Client: Which surface does this minibinder cover? The target is a DUF2147 domain-containing protein from Hymenobacter, possibly one domain of it.

Target: MPAPLGVWADAQGETQVEFYYCGEQLCGRIVGLKEPKDENGRPRQDVHNPDPQRRAQPCLGLVVLQHLRYNPAEGRWDEGEIYDPENGRTYSCYVRQLAADRLEVKGYIGFALVGRAQVWTRVR

Starting binder: NERKEILKKMKKILDKRLKIYIKKIGLKIKAEGDSENLEEIYERLFDISVFLFGIIDEIFEKLLQ

Predicted starting complex, target first:
């Protein structure tokens, strides 16, 4: 079963995420940022995290996709979670490879239709 | 401290009920919706939901101070 391993850029080019196996699941961590420094020249931090003790952690290296399991009936990695550090929220998600260099990533609430899909592009 | 634990429980209940309600709205839209604009309607429902959870988060953060 093909997993979308490697590094992918989000639709806006703001963030690069590396997908890797975490057991039988698929995980993703931030490995690149278009703006890696804040206005004070310091590494960008997870300032909106709902846990105040985690707000000082850097965004670079942050695990933002977890718990994705392959669903052969749908041909995608399903029932995952995606964390958005811009607002500190976690959404349900699925990930589906559309082509060698295009990846559909959809975050949703409740069920999969109530959501927003983006196409990420392979960096490497 | 007891006040903070009650507030945390209330927030968990509110978040859970809102997700269920959003799902119910989404299912009704699927059953009754016009196929021409259905994807846009779902994206708008998602955006509104994110906004509502944001307001709830901010309110409870202030109450827990």
């Amino acid at each position: 079963m093909p997993a979308p391993l490697g590094v992918w850029a989000d639709a806006q080019g703001e963030t690069q995420v590396e997908f890797y196996y975490c057991g039988e699941q698929l995980c993703g961590r931030i490995v690149g940022l278009k703006e890696p420094k804040d206005e004070n020249g310091r590494p960008r931090q997870d300032v909106h995290n709902p846990d105040p003790q985690r707000r000082a952690q850097p965004c670079l290296g942050l695990v933002v996709l977890q718990h994705l399991r392959y669903n052969p009936a749908e041909g995608r990695w399903d029932e995952g979670e995606i964390y958005d550090p811009e607002n500190g929220r976690t959404y349900s998600c699925y990930v589906r490879q559309l082509a060698a260099d295009r990846l559909e990533v959809k975050g949703y609430i409740g069920f999969a239709l109530v959501g927003r899909a983006q196409v990420w592009t392979r960096v490497r | 401290n007891e006040r903070k634990e009650i507030l945390k429980k209330m927030k968990k209940i509110l978040d859970k009920r809102l997700k269920i309600y959003i799902k119910k709205i989404g299912l009704k839209i699927k059953a009754e919706g016009d196929s021409e604009n259905l994807e846009e309607i779902y994206e708008r429902l998602f955006d509104i939901s994110v906004f509502l959870f944001g307001i709830i988060d901010e309110i409870f953060e202030k109450l827990l101070q």

Consultant: Its two helices lie over a greasy target loop carrying I109, F111, L113 and V114, flanked by strands bearing R89, Y91 and R116. Every structure and binding effect here comes from computation, not measurement.

Client: The first trial is E43->W, in the binder's second helix.

Consultant: The predicted effect is negative. E43 forms a salt bridge with the target's R116, whereas the tryptophan variant finds no reliable placement. The bulky ring may fit poorly there. The starting design stays as the baseline.

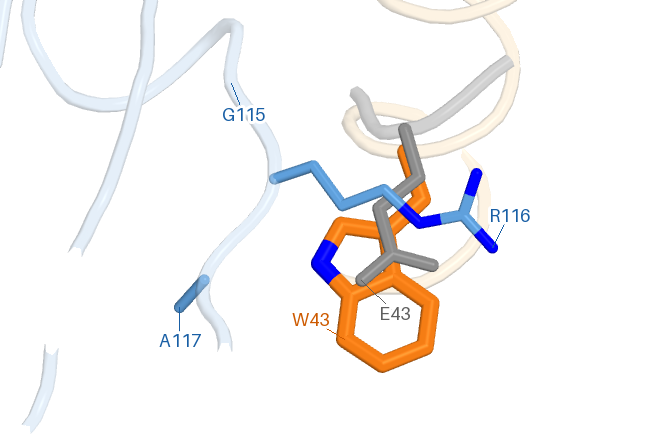
E43->W near the target's G115, R116 and A117, with the old side chain gray, the new one orange and target residues blue. The close-ups each come from a single predicted structure, whose polar contacts are dashed; a bond that most other predictions lack is treated as absent in the text.

Client: What about S49->Q, on the same helix?

Consultant: A predicted gain, and this becomes the baseline. Serine only grazes the target's I109, while glutamine rests against it and hydrogen-bonds to its backbone, probably thanks to its longer reach. Binder K19 also meets I109, though binder V50 leaves target Y91 and binder E61 loses its salt bridge to target R55.

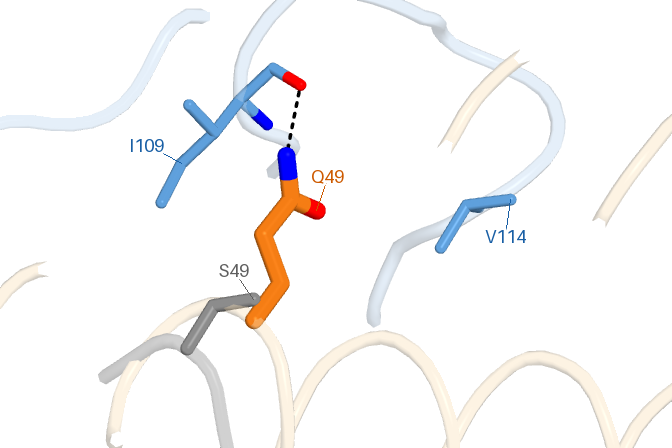
S49->Q beside the target's I109 and V114.

Client: And K19->Q + L27->I, in the first helix?

Consultant: The pair scores below the baseline and is dropped. Position 19 still touches the target's I109, but position 27 gives up the target's F111 and just brushes L113. That lost hydrophobic contact may matter, though neither swap is isolated.

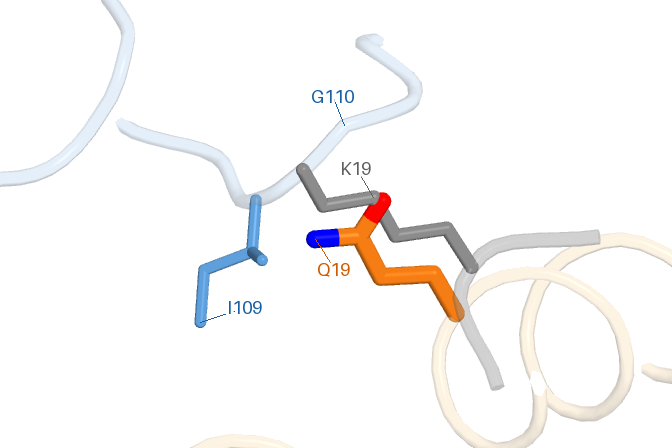
K19->Q beside the target's I109 and G110.

Client: How does Y42->H do?

Consultant: It scores about level, so tyrosine stays. Y42 lies against the target's L113 and V114, and histidine keeps only L113, suggesting that this contact with V114 is dispensable.

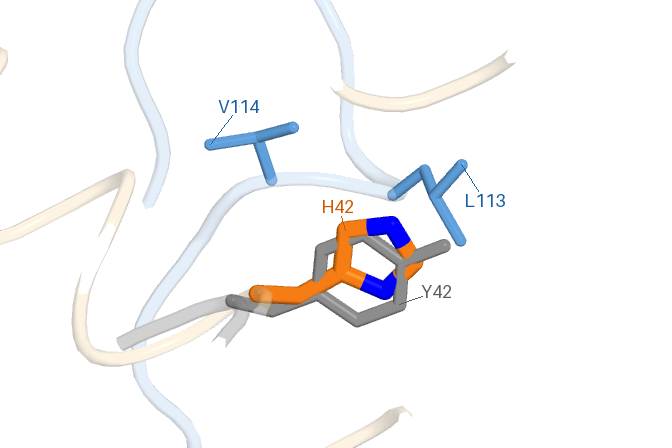
Y42->H beside the target's L113 and V114.

Client: R44->K?

Consultant: No real change is predicted, and the swap isn't kept. Both side chains are positive, and neither has a lasting contact with the target.

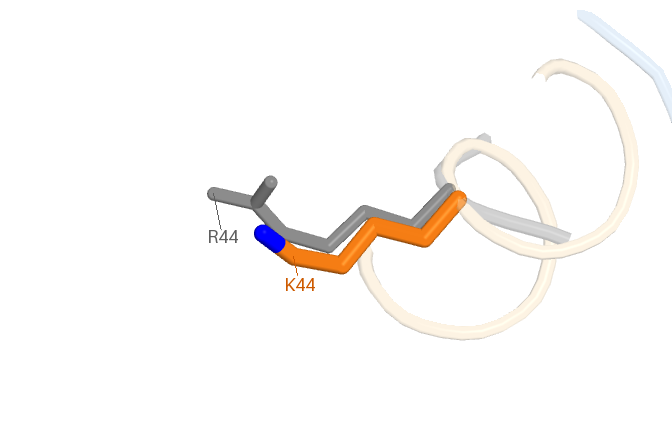
R44->K, with no target residue close enough to draw.

Client: What happens with Y42->Q + V50->L?

Consultant: A large predicted loss. In the baseline, Y42 covers the target's L113 and V114, and V50 leans on its R89; the variant has no dependable binding position. A polar amide may suit the greasy loop poorly, or leucine may be the wrong shape.

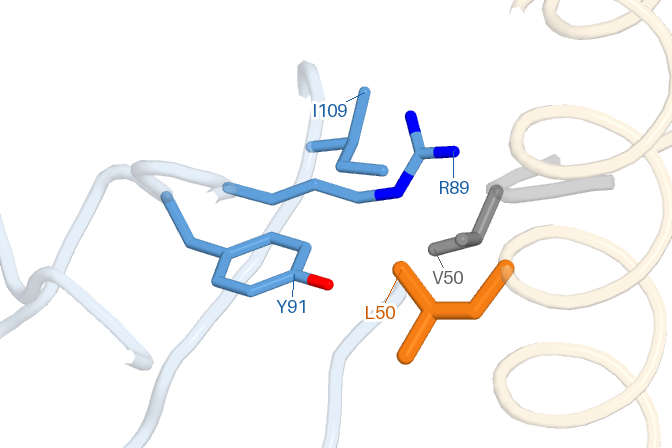
V50->L near the target's R89, Y91 and I109.

Client: And Y42->F + Q49->N?

Consultant: This is predicted to bind far worse, with its placement uncertain. Phenylalanine retains the ring that faces the target's L113 and V114, while asparagine shortens the side chain bonded to the I109 backbone. I suspect the shortening, but this trial can't separate them.

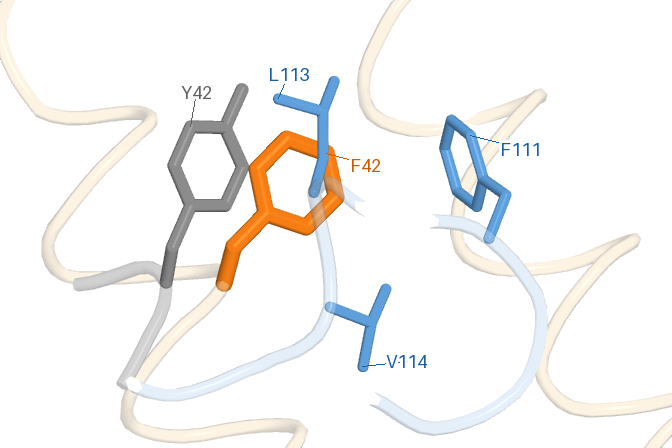
Y42->F near the target's F111, L113 and V114.

Client: What does F46->L + D47->I do?

Consultant: The predicted effect is strongly negative. F46 sits centrally, against the target's Y91, Y108, I109, V114, G115 and R116, and D47 pairs with the charge of R116. Removing both the broad ring and the acid leaves no trustworthy complex, and either could be responsible.

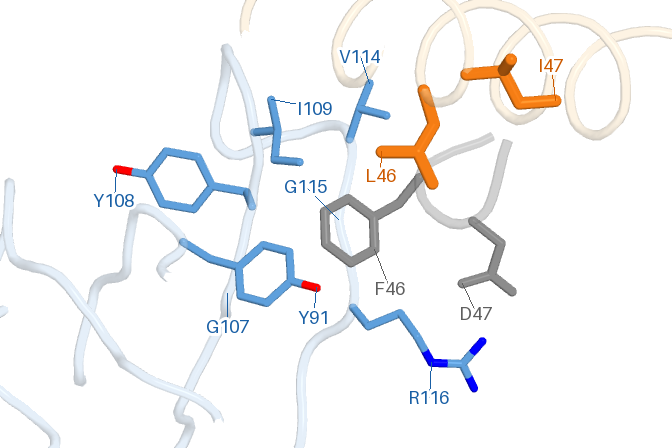
F46->L + D47->I among the target's Y91, Y108, I109, V114 and R116.

Client: Back in the first helix, K23->Y?

Consultant: It scores above the baseline and replaces it. Lysine touches the target's F111, while tyrosine reaches both F111 and L113; an aromatic face plausibly covers these hydrophobic side chains better. Binder L27 moves from F111 to L113, binder I20 picks up F111, and K19 adds the target's G110.

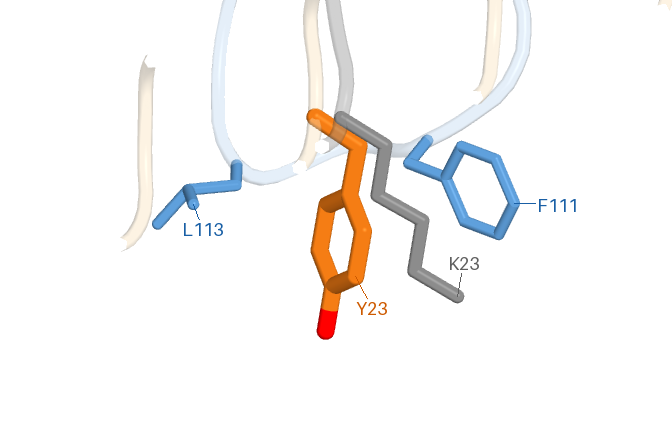
K23->Y beside the target's F111 and L113.

Client: How about V50->I?

Consultant: The predicted effect is neutral, so valine remains. V50 touches the target's R89 and hydrogen-bonds to it through the binder backbone, whereas isoleucine rests on the target's Y91. It looks like an even trade.

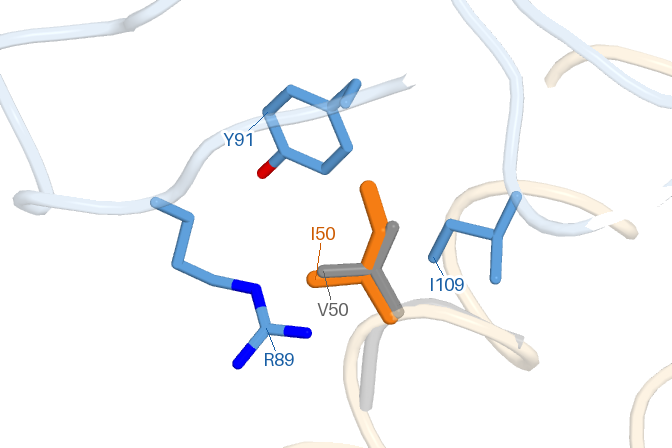
V50->I near the target's R89, Y91 and I109.

Client: And Q49->N alone?

Consultant: It scores far below the baseline, and no convincing arrangement emerges. Asparagine has the same amide but one methylene less, probably too short to reach the target's I109 backbone. This swap could account for the earlier loss alongside Y42->F.

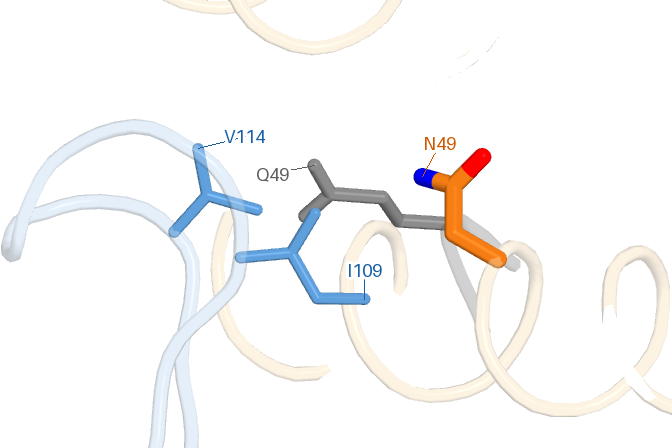
Q49->N near the target's I109 and V114.

Client: What about Q49->W?

Consultant: The predicted loss is large. Tryptophan touches the target's Y91 and I109 but lacks glutamine's backbone hydrogen bond. Although binder L38 gains target L113, binder K19, I20 and I22 lose the target's G110, F111 and V114, respectively. Bulk apparently can't replace a well-placed amide.

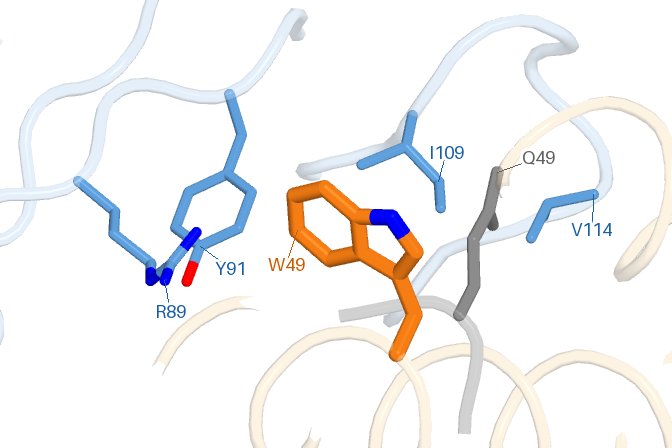
Q49->W among the target's R89, Y91, I109 and V114.

Client: I22->P?

Consultant: That is predicted to bind much worse. I22 nestles against the target's V114, and with proline the binding position is unresolved. Proline lacks a backbone NH, so it probably distorts the first helix as well as removing that contact.

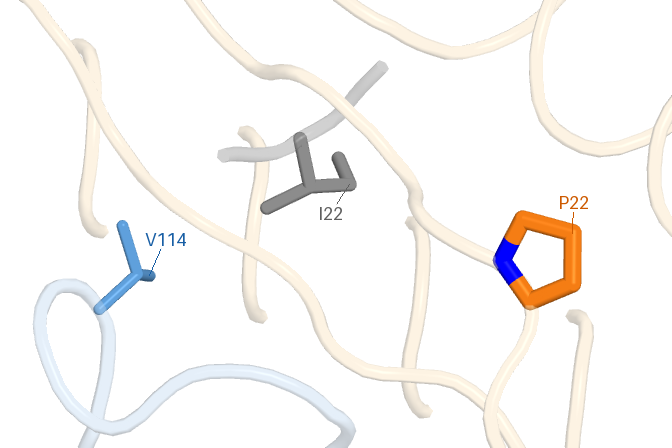
I22->P near the target's V114, with the variant laid onto the earlier design's pose.

Client: How does K19->T + L27->I fare?

Consultant: Far below the baseline, with no credible predicted placement. K19 lies along the target's I109 and G110, and L27 meets its L113. Both replacements branch next to the backbone, which can disfavor a helix and alter reach. Both losing pairs at these positions share L27->I, but it is never tested alone.

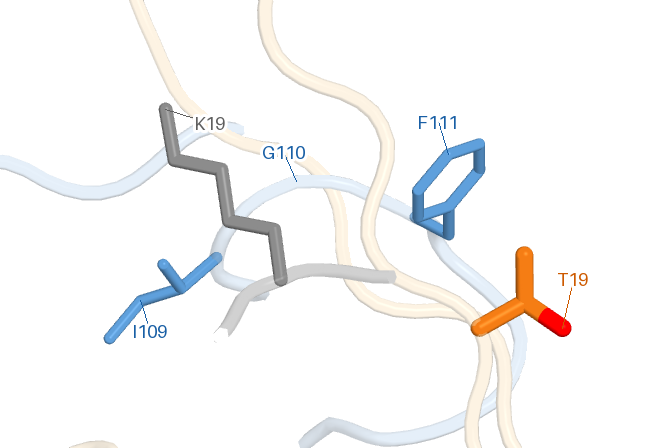
K19->T near the target's I109, G110 and F111, with the variant laid onto the earlier design's pose.

Client: And F46->M + V50->Q?

Consultant: A heavy predicted loss, again without a settled complex. Flexible methionine replaces the flat ring between the target's Y91 and its loop, and a polar amide replaces the valine against its R89. Either change could loosen the central packing.

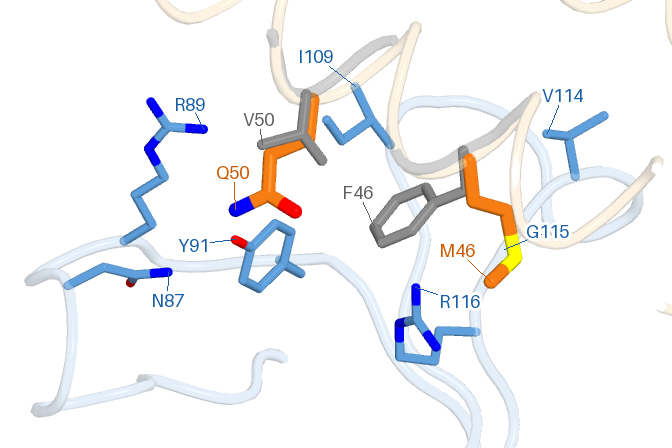
F46->M + V50->Q near the target's R89, Y91, I109, V114 and R116, with the variant laid onto the earlier design's pose.

Client: What about Y42->L + E43->A?

Consultant: The predicted effect is positive, making this the baseline. Leucine keeps the target's L113 and lets go of V114. Alanine still touches the target's R116 without a salt bridge, and binder E40 now forms one instead. Smaller side chains may let the helix settle more comfortably, but the credit belongs to the pair.

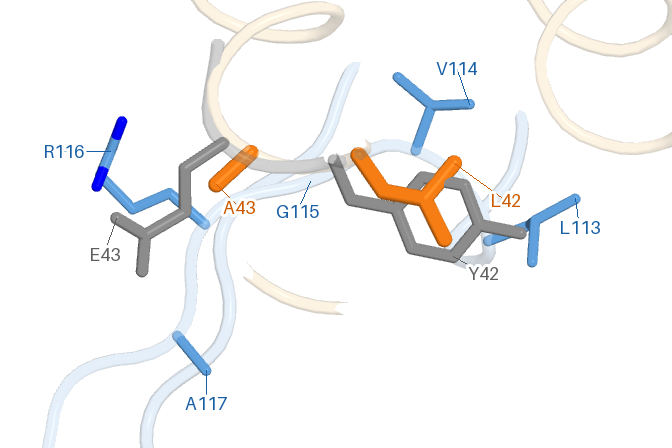
Y42->L + E43->A beside the target's L113, V114 and R116.

Client: Then A43->Q + V50->W?

Consultant: It is predicted to bind far worse. A43 sits against the target's R116 and V50 against its R89 and Y91. With both enlarged, the binder can't be placed with any certainty, perhaps because of crowding.

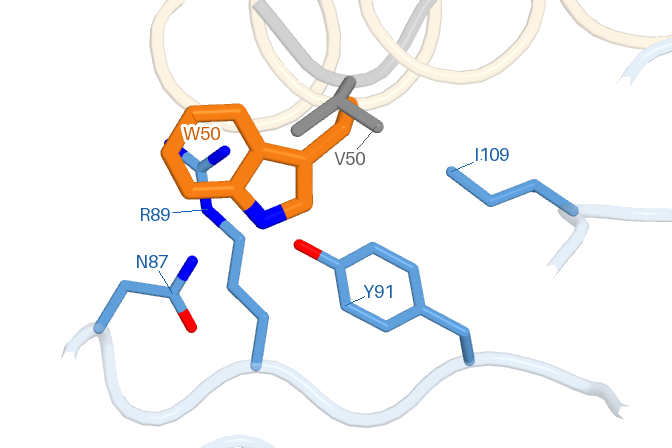
V50->W near the target's N87, R89, Y91 and I109, with the variant laid onto the earlier design's pose.

Client: L27->D + D47->E?

Consultant: The predicted effect is sharply negative, and the binder shifts. Position 47 keeps its salt bridge with the target's R116, but position 27 leaves L113 and only skims the target's F111 and A112. Binder K19 loses the target's I109 and G110, binder I22 slides from V114 to I109, and binder K11 nears the like-charged target R89. An acid facing the greasy loop is the likelier culprit, though it isn't isolated.

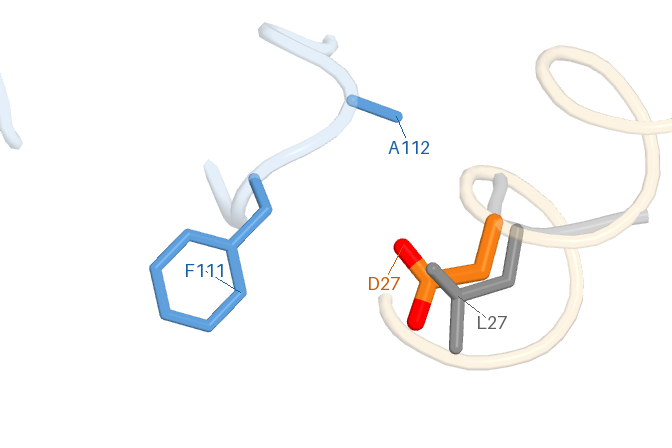
L27->D near the target's F111 and A112, with the old binder laid onto the new pose.

Client: And I13->E?

Consultant: It scores about the same and isn't carried forward. Neither residue at this first-helix position makes steady contact with the target, which may explain why the added charge matters so little.

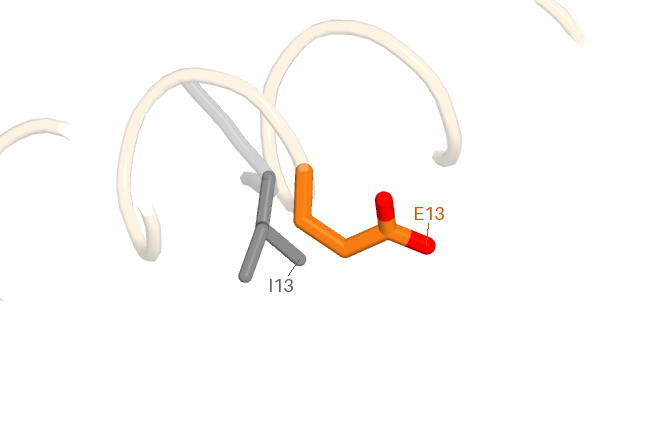
I13->E, with no target residue close enough to draw.

Client: Which design is best overall?

Consultant: The one carrying K23->Y + Y42->L + E43->A + S49->Q. It is predicted to bind far better than the start, with a confidently modelled interface.

Final binder: NERKEILKKMKKILDKRLKIYIYKIGLKIKAEGDSENLEEILARLFDIQVFLFGIIDEIFEKLLQ

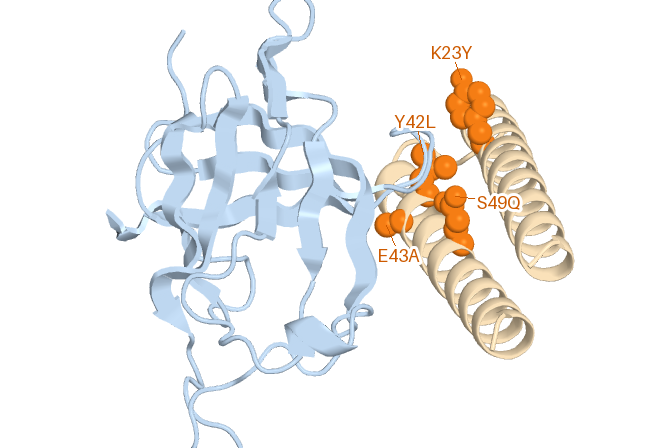
The whole final complex, with the target pale blue, the binder pale orange and side chains that differ from the start as orange spheres.

Client: So what does this target want from a binder?

Consultant: The predictions favor hydrophobic cover for its loop, with precisely placed polar groups. The clearest evidence supports glutamine at binder position 49, reaching the target's I109 backbone, and tyrosine at 23, spanning its F111 and L113. F46 has the broadest contact, although it is only ever swapped in pairs. Around it, binder I22 and L45 meet target V114, L27 and L42 meet L113, and K19 and F53 meet I109. Valine or isoleucine suits position 50, and a small residue at 43 works alongside L42, with the acids E40 and D47 pairing with the target's R116.

The predictions argue against a shorter or bulkier side chain at 49, tryptophan at 43 and proline at 22. Less certainly, since the evidence comes from paired swaps, they disfavor losing the ring at 46, putting leucine, glutamine or tryptophan at 50, and replacing K19 or L27.